The target was methionine–tRNA ligase, the enzyme that attaches methionine to its transfer RNA.

Target sequence: MITIEDFVKVELKTGKVLEAQRVEKSNKLIVMKVDTGEERQIVAGIGKAYTPEELVGRTIVVVTNLEPAKLMGVESNGMLLAASDEEGNLAVITPEKEIKAGARVK

Starting minibinder, 88 residues: SNPEAERIAKEALKNVRTAEQLRGVAQELADKFIALIKRQGKNVVEDVFEELADALYDLQFRYPSIKDEDIMEFFEEVERIVNKAVNQ

Structure prediction before any mutation:
């Protein structure tokens, strides 16, 4: 169990996907340029469920205060939120209504 | 995609928890991929490496203490061994 003080340490923002492409030699990894109020590169293992083309223009939810990471040699500066179930279905989390890029999620 | 390559990679990595353990399975995994490529033909080489990359991504996610540089060294070592054997 965590406290509300723990939760507020996580910075979540809406992000608009500006560009997307598959990572070379990977079926799962998509690298994206995302506007969260500032542009950032996000790598996510969603490529079996999404094509790059269907991601461009979408608004997603991003953790924006993670330490930078490399995933299969590609830098990622944040993490998108996605849900998955036990059957392997995967869905990216998106706002139900239209909202600007960089809006704080709480 | 290559279901047999996926199975081979997942099986080889199933007990890996550390970079040292990862380095320890490189030759065995490469040997199994070489055997697979000889059975299915050289046209599957790219798919084999794609399945390895996917399995390594899953390993990175599950055990983030294994650094990306160790993951990439492992991938490149397996790739080198396989390419040497199948391009002879």
């Amino acid at each position: 169990m965590i406290t509300i003080e723990d939760f507020v340490k996580v910075e979540l923002k809406t992000g608009k996907v500006l560009e997307a492409q598959r990572v070379e030699k990977s079926n799962k990894l998509i690298v994206m340029k995302v506007d969260t109020g500032e542009e950032r590169q996000i790598v996510a293992g969603i490529g079996k469920a999404y094509t790059p083309e269907e991601l461009v223009g979408r608004t997603i939810v991003v953790v924006t205060n993670l330490e930078p990471a490399k995933l299969m040699g590609v830098e990622s500066n944040g993490m998108l939120l996605a849900a998955s179930d036990e059957e392997g279905n995967l869905a990216v989390i998106t706002p139900e209504k239209e909202i600007k890029a960089g809006a704080r999620v709480k | 995609s290559n279901p047999e390559a996926e199975r081979i990679a997942k099986e080889a990595l199933k007990n890996v928890r550390t970079a040292e353990q990862l380095r320890g399975v490189a030759q065995e995994l490469a040997d199994k991929f070489i055997a697979l490529i000889k059975r299915q033909g050289k046209n599957v080489v790219e798919d084999v490496f794609e399945e390895l990359a996917d399995a390594l991504y899953d390993l990175q996610f599950r055990y983030p203490s294994i650094k990306d540089e160790d993951i990439m060294e492992f991938f490149e070592e397996v790739e080198r061994i396989v390419n040497k054997a199948v391009n002879q």

The site centred on two stretches of the target: a lysine-rich loop from Glu24 to Leu29, and a segment where strand residues Lys70 and Leu71 led into loop residues Met72 and Gly73. Target Gly45 and Lys48 lay alongside, and the binder faced this surface with its third and fourth helices. All structures and binding effects described here were computed rather than measured. Each candidate added one mutation to the working design, the best-ranked sequence up to that point.

## Candidate 1: L56K

Binder Leu56, in helix 3, rested against target Met72 and was changed to lysine. Variant L56K behaved as a severely compromised binder in the prediction and was set aside. It could not be placed on the target with confidence. A charged side chain was probably a poor replacement for leucine beside a nonpolar methionine.

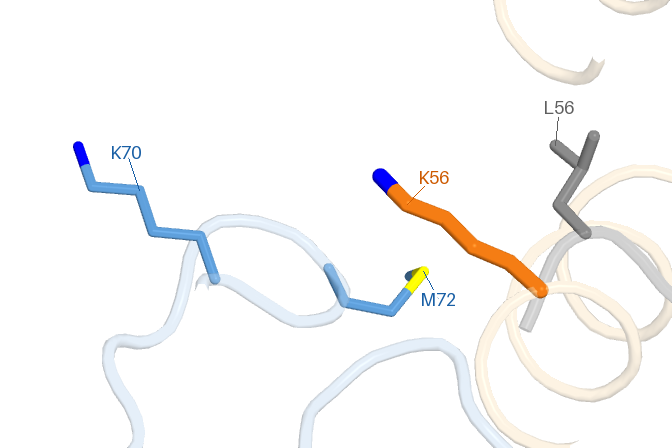
L56K near target Lys70 and Met72, with the old side chain gray, the new one orange and target residues blue. Throughout, dashed lines are the polar contacts of just the one model drawn; a bond that most other predictions lack is treated as absent in the text.

## Candidate 2: L56E

The same leucine, next to target Met72, became glutamate. L56E was flagged for a large predicted loss of affinity, and leucine stayed. Again no reliable arrangement emerged. Since both charges fared badly, the likely problem was the loss of a hydrophobic partner for the methionine.

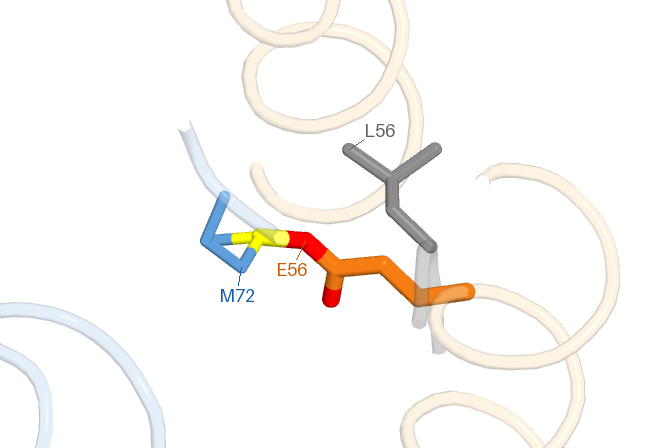
L56E shown with target Met72.

## Candidate 3: D58T

Binder Asp58, in helix 3, formed a salt bridge with target Lys28 and was replaced by threonine. With D58T in place, the binder was predicted to underperform the working design, so the mutation was dropped. Its position on the target was uncertain. Losing the charge need not have been the cause, because threonine branches close to the backbone and tends to sit poorly in helices.

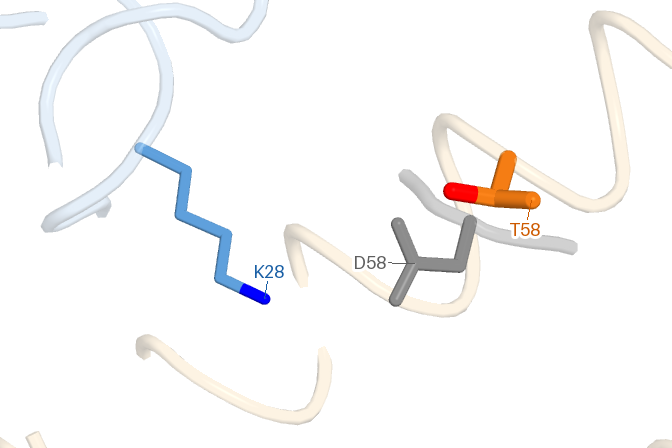
D58T shown with target Lys28.

## Candidate 4: D54S

Binder Asp54, in helix 3, hydrogen-bonded to target Ser26 and Asn27 and to the backbone of Asn27 and Lys28. Once D54S was introduced, modelled binding became weaker, and aspartate was retained. There was no dependable complex to inspect, but a short, neutral serine would plausibly hold this loop less well than a carboxylate.

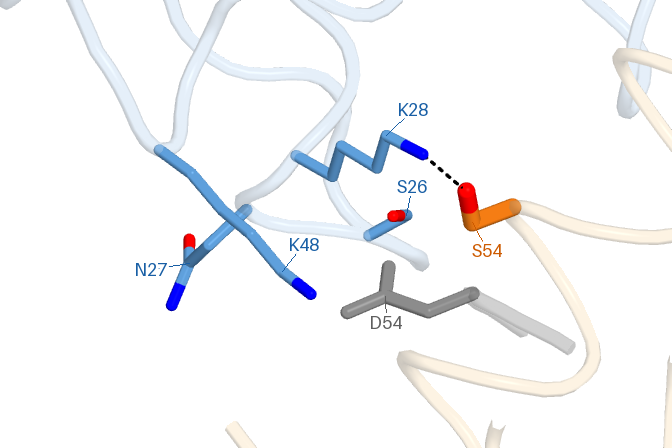
D54S with target Ser26, Asn27, Lys28 and Lys48.

## Candidate 5: A53G

Binder Ala53, in helix 3, only grazed target Lys25, Ser26 and Met72, and was reduced to glycine. Variant A53G behaved as an improved binder in the calculation and became the working design. Glycine kept the same faint contacts, while binder Phe75 now also reached target Met72. Glycine usually costs a helix some stability, but removing the methyl group may have let the surrounding residues settle closer to the target.

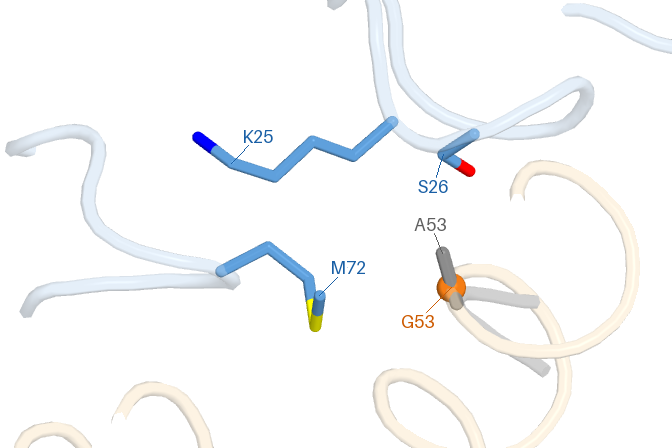
A53G with target Lys25, Ser26 and Met72.

## Candidate 6: F75L

Binder Phe75, in helix 4, lay against target Lys25 and Met72 and was changed to leucine. The prediction flagged F75L as making little difference to affinity, and it was not adopted. Leucine touched only Lys25, which binder Phe49 now also contacted. Elsewhere, binder Asp54 lost a salt bridge to target Lys48, binder Tyr57 left target Leu71, and binder Gln60 lost its hydrogen bond to the target Met72 backbone. Despite these shifts, a smaller hydrophobic residue seemed adequate.

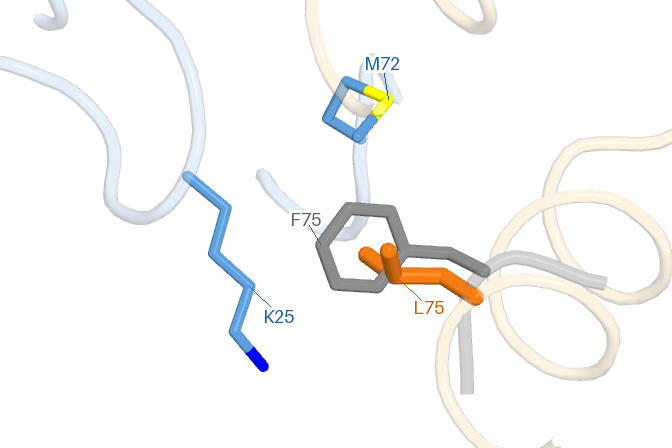
F75L with target Lys25 and Met72.

## Candidate 7: D54H

Histidine replaced binder Asp54, which hydrogen-bonded along target Ser26 to Lys28 and paired with target Lys48. With D54H in place, the binder was predicted to fall far short of the working design, and the mutation was discarded. No trustworthy binding mode was found. The bulky, mostly neutral ring probably could reproduce neither the fit nor the charge of aspartate.

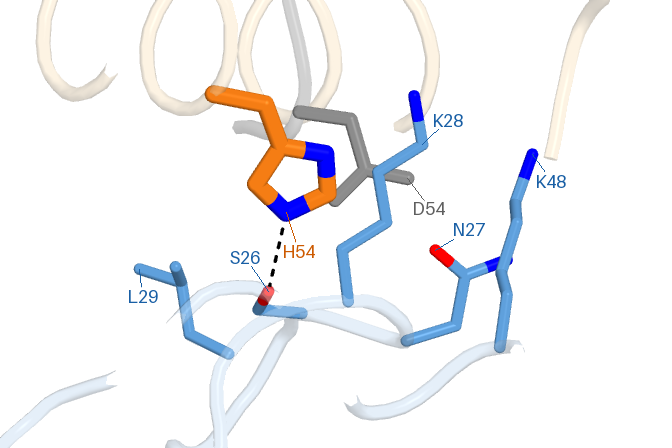
D54H with target Ser26, Asn27, Lys28, Leu29 and Lys48.

## Candidate 8: Q60M

Binder Gln60, in helix 3, hydrogen-bonded to the backbone of target Lys70 and Met72 while leaning on Leu71 between them. Once Q60M was introduced, predicted binding became much weaker, so glutamine stayed. Methionine preserved the Leu71 contact but made neither hydrogen bond. The two side chains are similar in length, which suggests that the amide mattered, as it can both donate to and accept from exposed backbone.

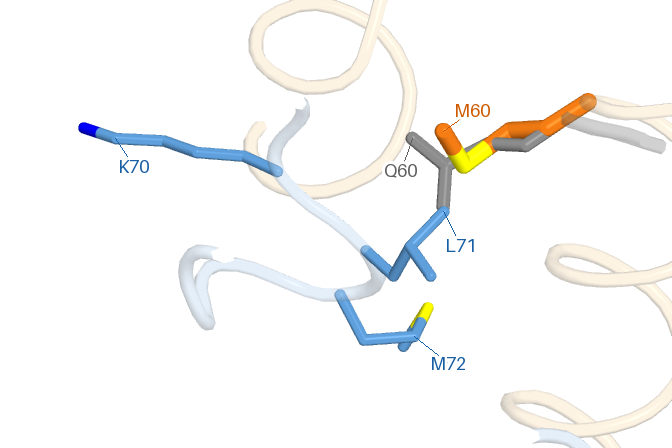
Q60M with target Lys70, Leu71 and Met72.

## Candidate 9: E50K

Binder Glu50, in helix 3, sat against target Asn27 and had its charge reversed by mutation to lysine. Variant E50K behaved as a better binder in the prediction and joined A53G in the working design. Lysine contacted target Ser26 as well as Asn27. Charge alone would hardly favor lysine near a lysine-rich loop, so the benefit may have come from how its long, flexible chain lay along the surface.

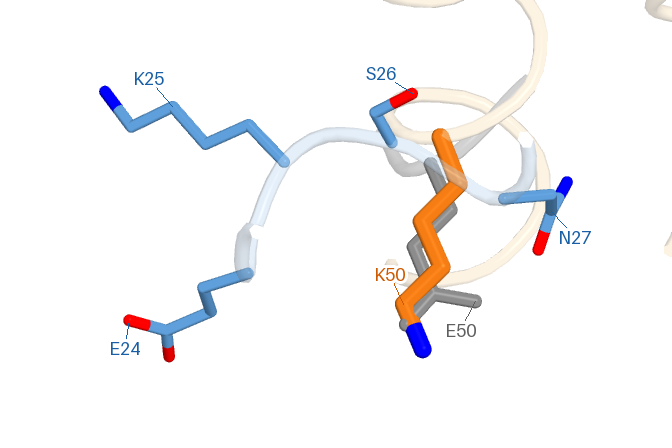
E50K with target Glu24, Lys25, Ser26 and Asn27.

## Candidate 10: D54S

Serine again replaced binder Asp54, now alongside Gly53 and Lys50, where the aspartate engaged target Ser26, Asn27, Lys28 and Lys48. D54S was flagged for a predicted affinity loss and was left out. Serine kept the hydrogen bonds to Ser26 and the loop backbone but lost the Asn27 side chain and the Lys48 salt bridge. Binder Glu51 took up both partners, apparently without making good the loss.

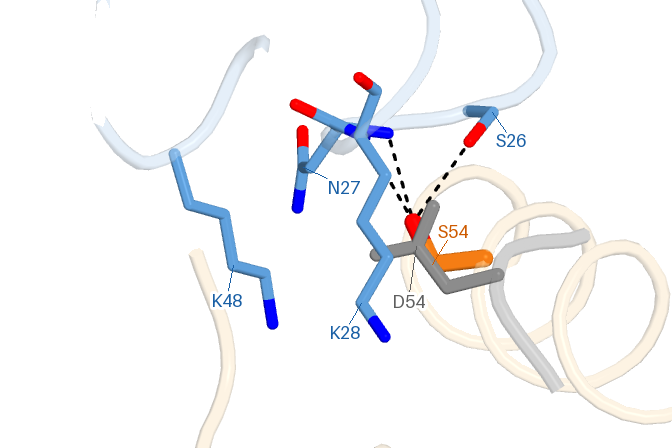
D54S shown beside target Ser26, Asn27, Lys28 and Lys48.

## Candidate 11: D68A

Binder Asp68, in helix 4, touched target Lys70 and hydrogen-bonded to the backbone of target Met72 and Gly73. With D68A in place, the modelled binder underperformed the working design, which stayed unchanged. Alanine still met Lys70, but the hydrogen bonds were gone and binder Gln60 slipped off target Leu71. The likely cost was leaving that backbone without a polar partner at this position.

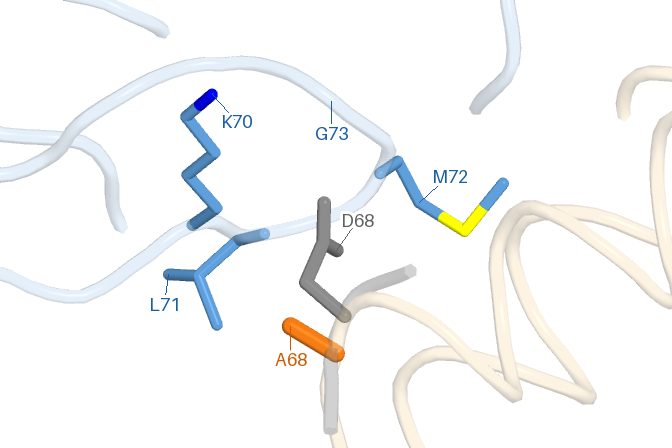
D68A with target Lys70, Leu71, Met72 and Gly73.

## Candidate 12: E79D

Binder Glu79, in helix 4, made a salt bridge with target Lys25 and was shortened to aspartate. Once E79D was introduced, computed binding was neither clearly tighter nor weaker, and glutamate remained. Aspartate had no lasting contact with the target, while the binder's own Met72 gained one with Lys25. Either the salt bridge contributed little or the new packing offset its loss.

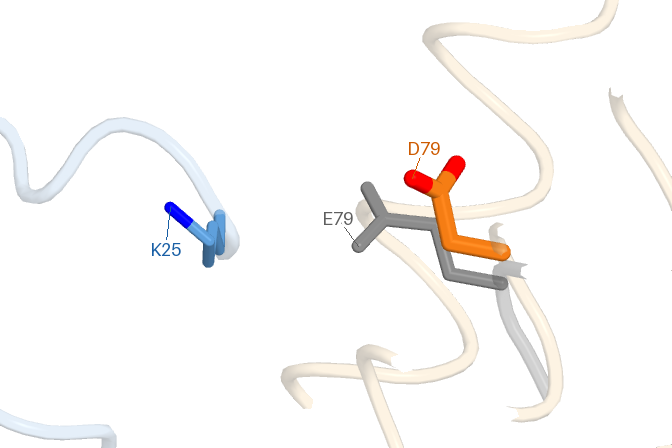
E79D shown with target Lys25.

## Candidate 13: D68P

Proline replaced binder Asp68, the partner of target Lys70 and the Met72–Gly73 backbone. Variant D68P behaved as a badly compromised binder in the calculation and was rejected. Like alanine, proline kept only the Lys70 contact, and binder Gln60 parted from target Leu71. The bridge from binder Glu79 to target Lys25 also disappeared. Beyond removing the hydrogen bonds, the rigid ring may have altered how helix 4 sat.

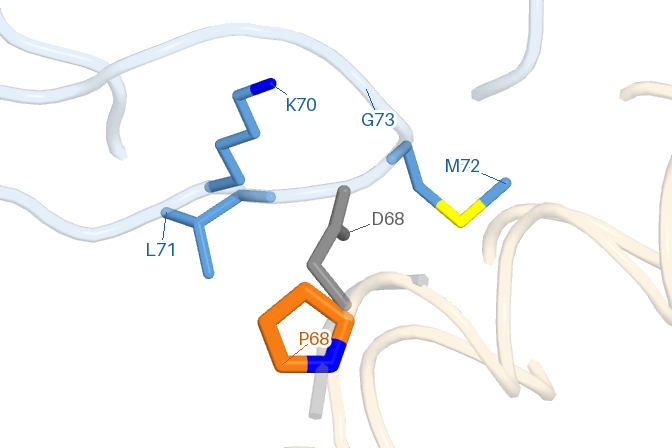
D68P with target Lys70, Leu71, Met72 and Gly73.

## Candidate 14: D68N

Binder Asp68, with the same contacts to target Lys70, Met72 and Gly73, became its neutral counterpart, asparagine. D68N was flagged as leaving predicted affinity about the same and was not carried forward. Asparagine retained the Lys70 contact and the Gly73 hydrogen bond, though not the bond to Met72. Binder Gln60 lost target Leu71 here too, so that loss was unlikely to explain the alanine and proline results. Hydrogen bonding to the backbone seemed more important than charge.

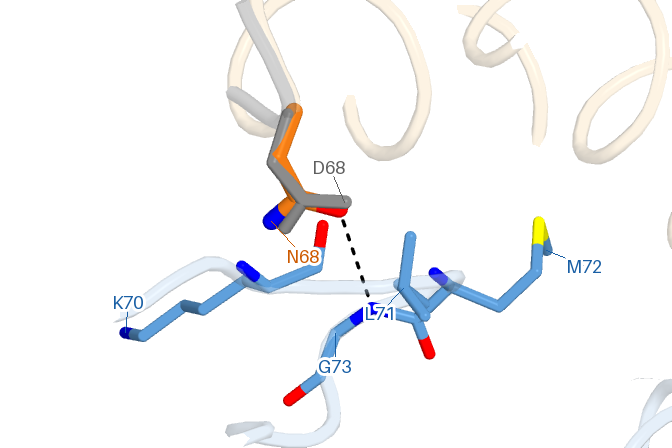
D68N with target Lys70, Leu71, Met72 and Gly73.

## Candidate 15: D58M

Binder Asp58, still paired with target Lys28, was changed to methionine. With D58M in place, the binder was predicted to roughly match the working design, which kept its aspartate. Methionine merely brushed Lys28, while binder Tyr57 gained packing against that lysine. The salt bridge thus looked dispensable, at least with a replacement comfortable in a helix.

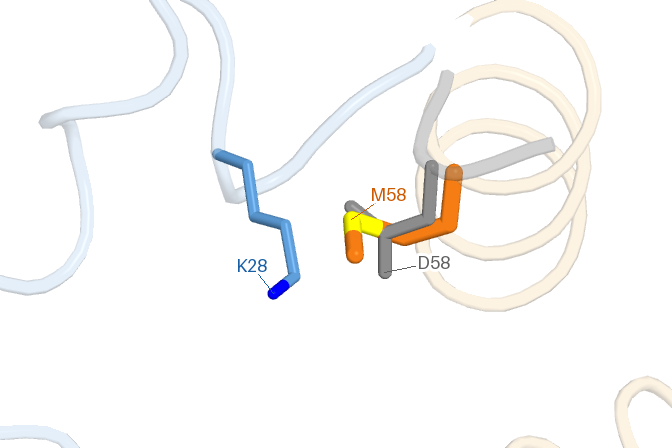
D58M shown with target Lys28.

## Candidate 16: D58Q

Glutamine next replaced binder Asp58 opposite target Lys28. Once D58Q was introduced, expected binding was essentially unchanged, and so the working design stood. Glutamine made only glancing contact with Lys28, and binder Asp54 lost its bridge to target Lys48. Tolerance of two neutral residues pointed to threonine's shape as its problem, although threonine had been tried before A53G and E50K were present.

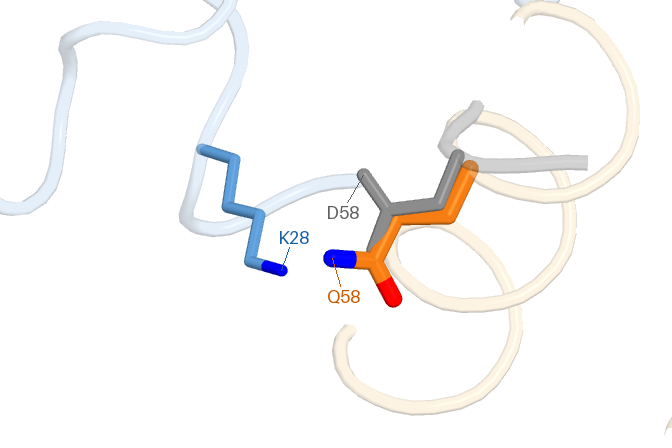
D58Q shown with target Lys28.

## Candidate 17: F61I

Binder Phe61, in helix 3, had no consistent contact with the target and was changed to isoleucine. Variant F61I behaved as an improved binder in the prediction and was added to the working design. Isoleucine lightly touched target Leu71, binder Tyr57 gained contact with target Lys28, and binder Asp54 lost its bridge to target Lys48. The smaller side chain may have eased packing around Tyr57, but these modest changes did not clearly explain the gain.

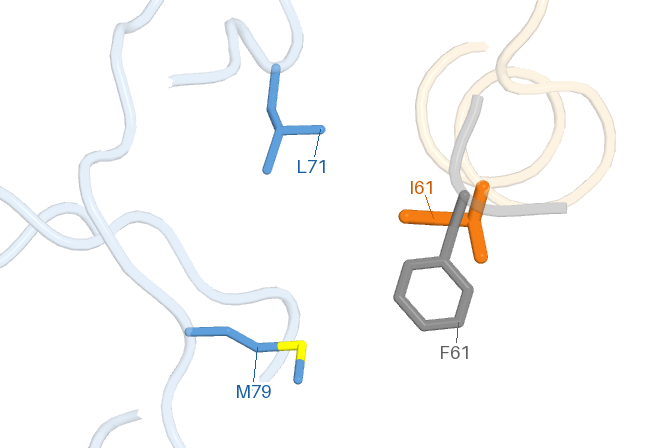
F61I with target Leu71 and Met79.

## Candidate 18: F75K

Binder Phe75, resting on target Lys25 and Met72, became lysine. F75K was flagged for a computed loss of affinity, and phenylalanine was kept. The new side chain reached Met72 but no longer Lys25. Binder Asp54 gained packing with target Ser26 and recovered its bridge to Lys48, and binder Tyr57 hydrogen-bonded to the target Gly45 backbone, yet these did not compensate. Since leucine had been tolerated, the likely fault was putting a positive charge where nonpolar surface had met Lys25.

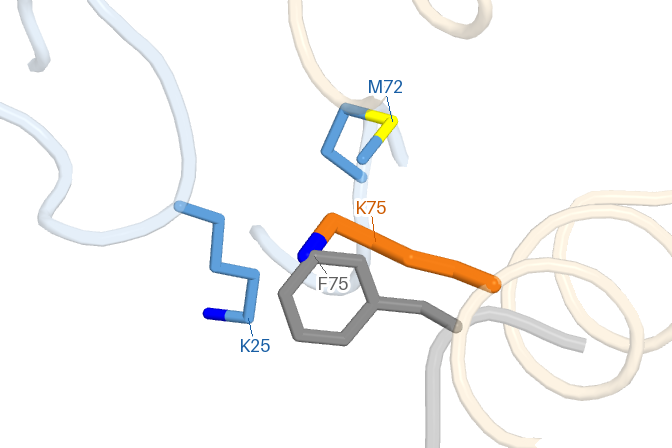
F75K with target Lys25 and Met72.

## Candidate 19: K50H

Binder Lys50, lying along target Ser26 and Asn27, was replaced by histidine. With K50H in place, the binder was predicted to underperform the working design, so lysine stayed. Histidine contacted target Lys25 and Asn27 and hydrogen-bonded to the latter, while binder Asp54 regained its bridge to target Lys48. Extra polar contacts were therefore no guarantee of a better result. Like glutamate, histidine lacked the packing against Ser26, which may have been lysine's advantage.

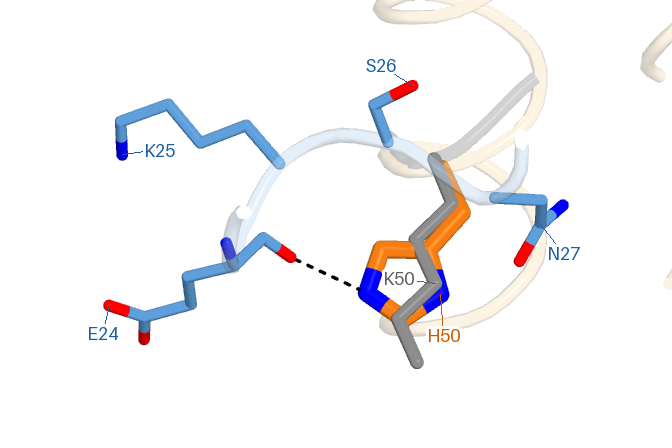
K50H with target Glu24, Lys25, Ser26 and Asn27.

## The resulting design

The best design overall was A53G+E50K+F61I. Its predicted binding ranked far above that of the starting sequence, and its interface was modelled with confidence.

Final sequence: SNPEAERIAKEALKNVRTAEQLRGVAQELADKFIALIKRQGKNVVEDVFKELGDALYDLQIRYPSIKDEDIMEFFEEVERIVNKAVNQ

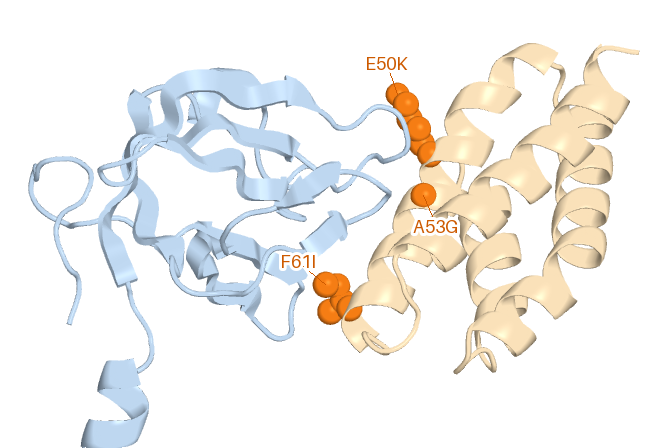
The whole final complex, with the target pale blue, the binder pale orange and the side chains that differ from the start as orange spheres.

## What this target wants

The predictions favored polar side chains that hydrogen-bonded to the target's backbone on both sides of the site. Binder Asp54 served the loop from Ser26 to Lys28, while binder Gln60 and Asp68 served the stretch from Lys70 to Gly73, with asparagine an acceptable substitute at 68.

They also favored nonpolar packing, with binder Leu56 near target Met72 and phenylalanine or leucine at binder position 75 against target Lys25. Binder Tyr57 covered target Lys28, Leu29, Gly45 and Leu71, and binder Met72 met target Met72 and Gly73, though neither was tested by mutation. Along helix 3, the preferred residues were lysine at 50, glycine at 53 and isoleucine at 61. The salt bridges from binder positions 58 and 79 each appeared replaceable.

On the binder, the predictions argued against either charge at 56, lysine at 75, serine or histidine at 54, methionine at 60, alanine or proline at 68, threonine at 58 and histidine in place of lysine at 50.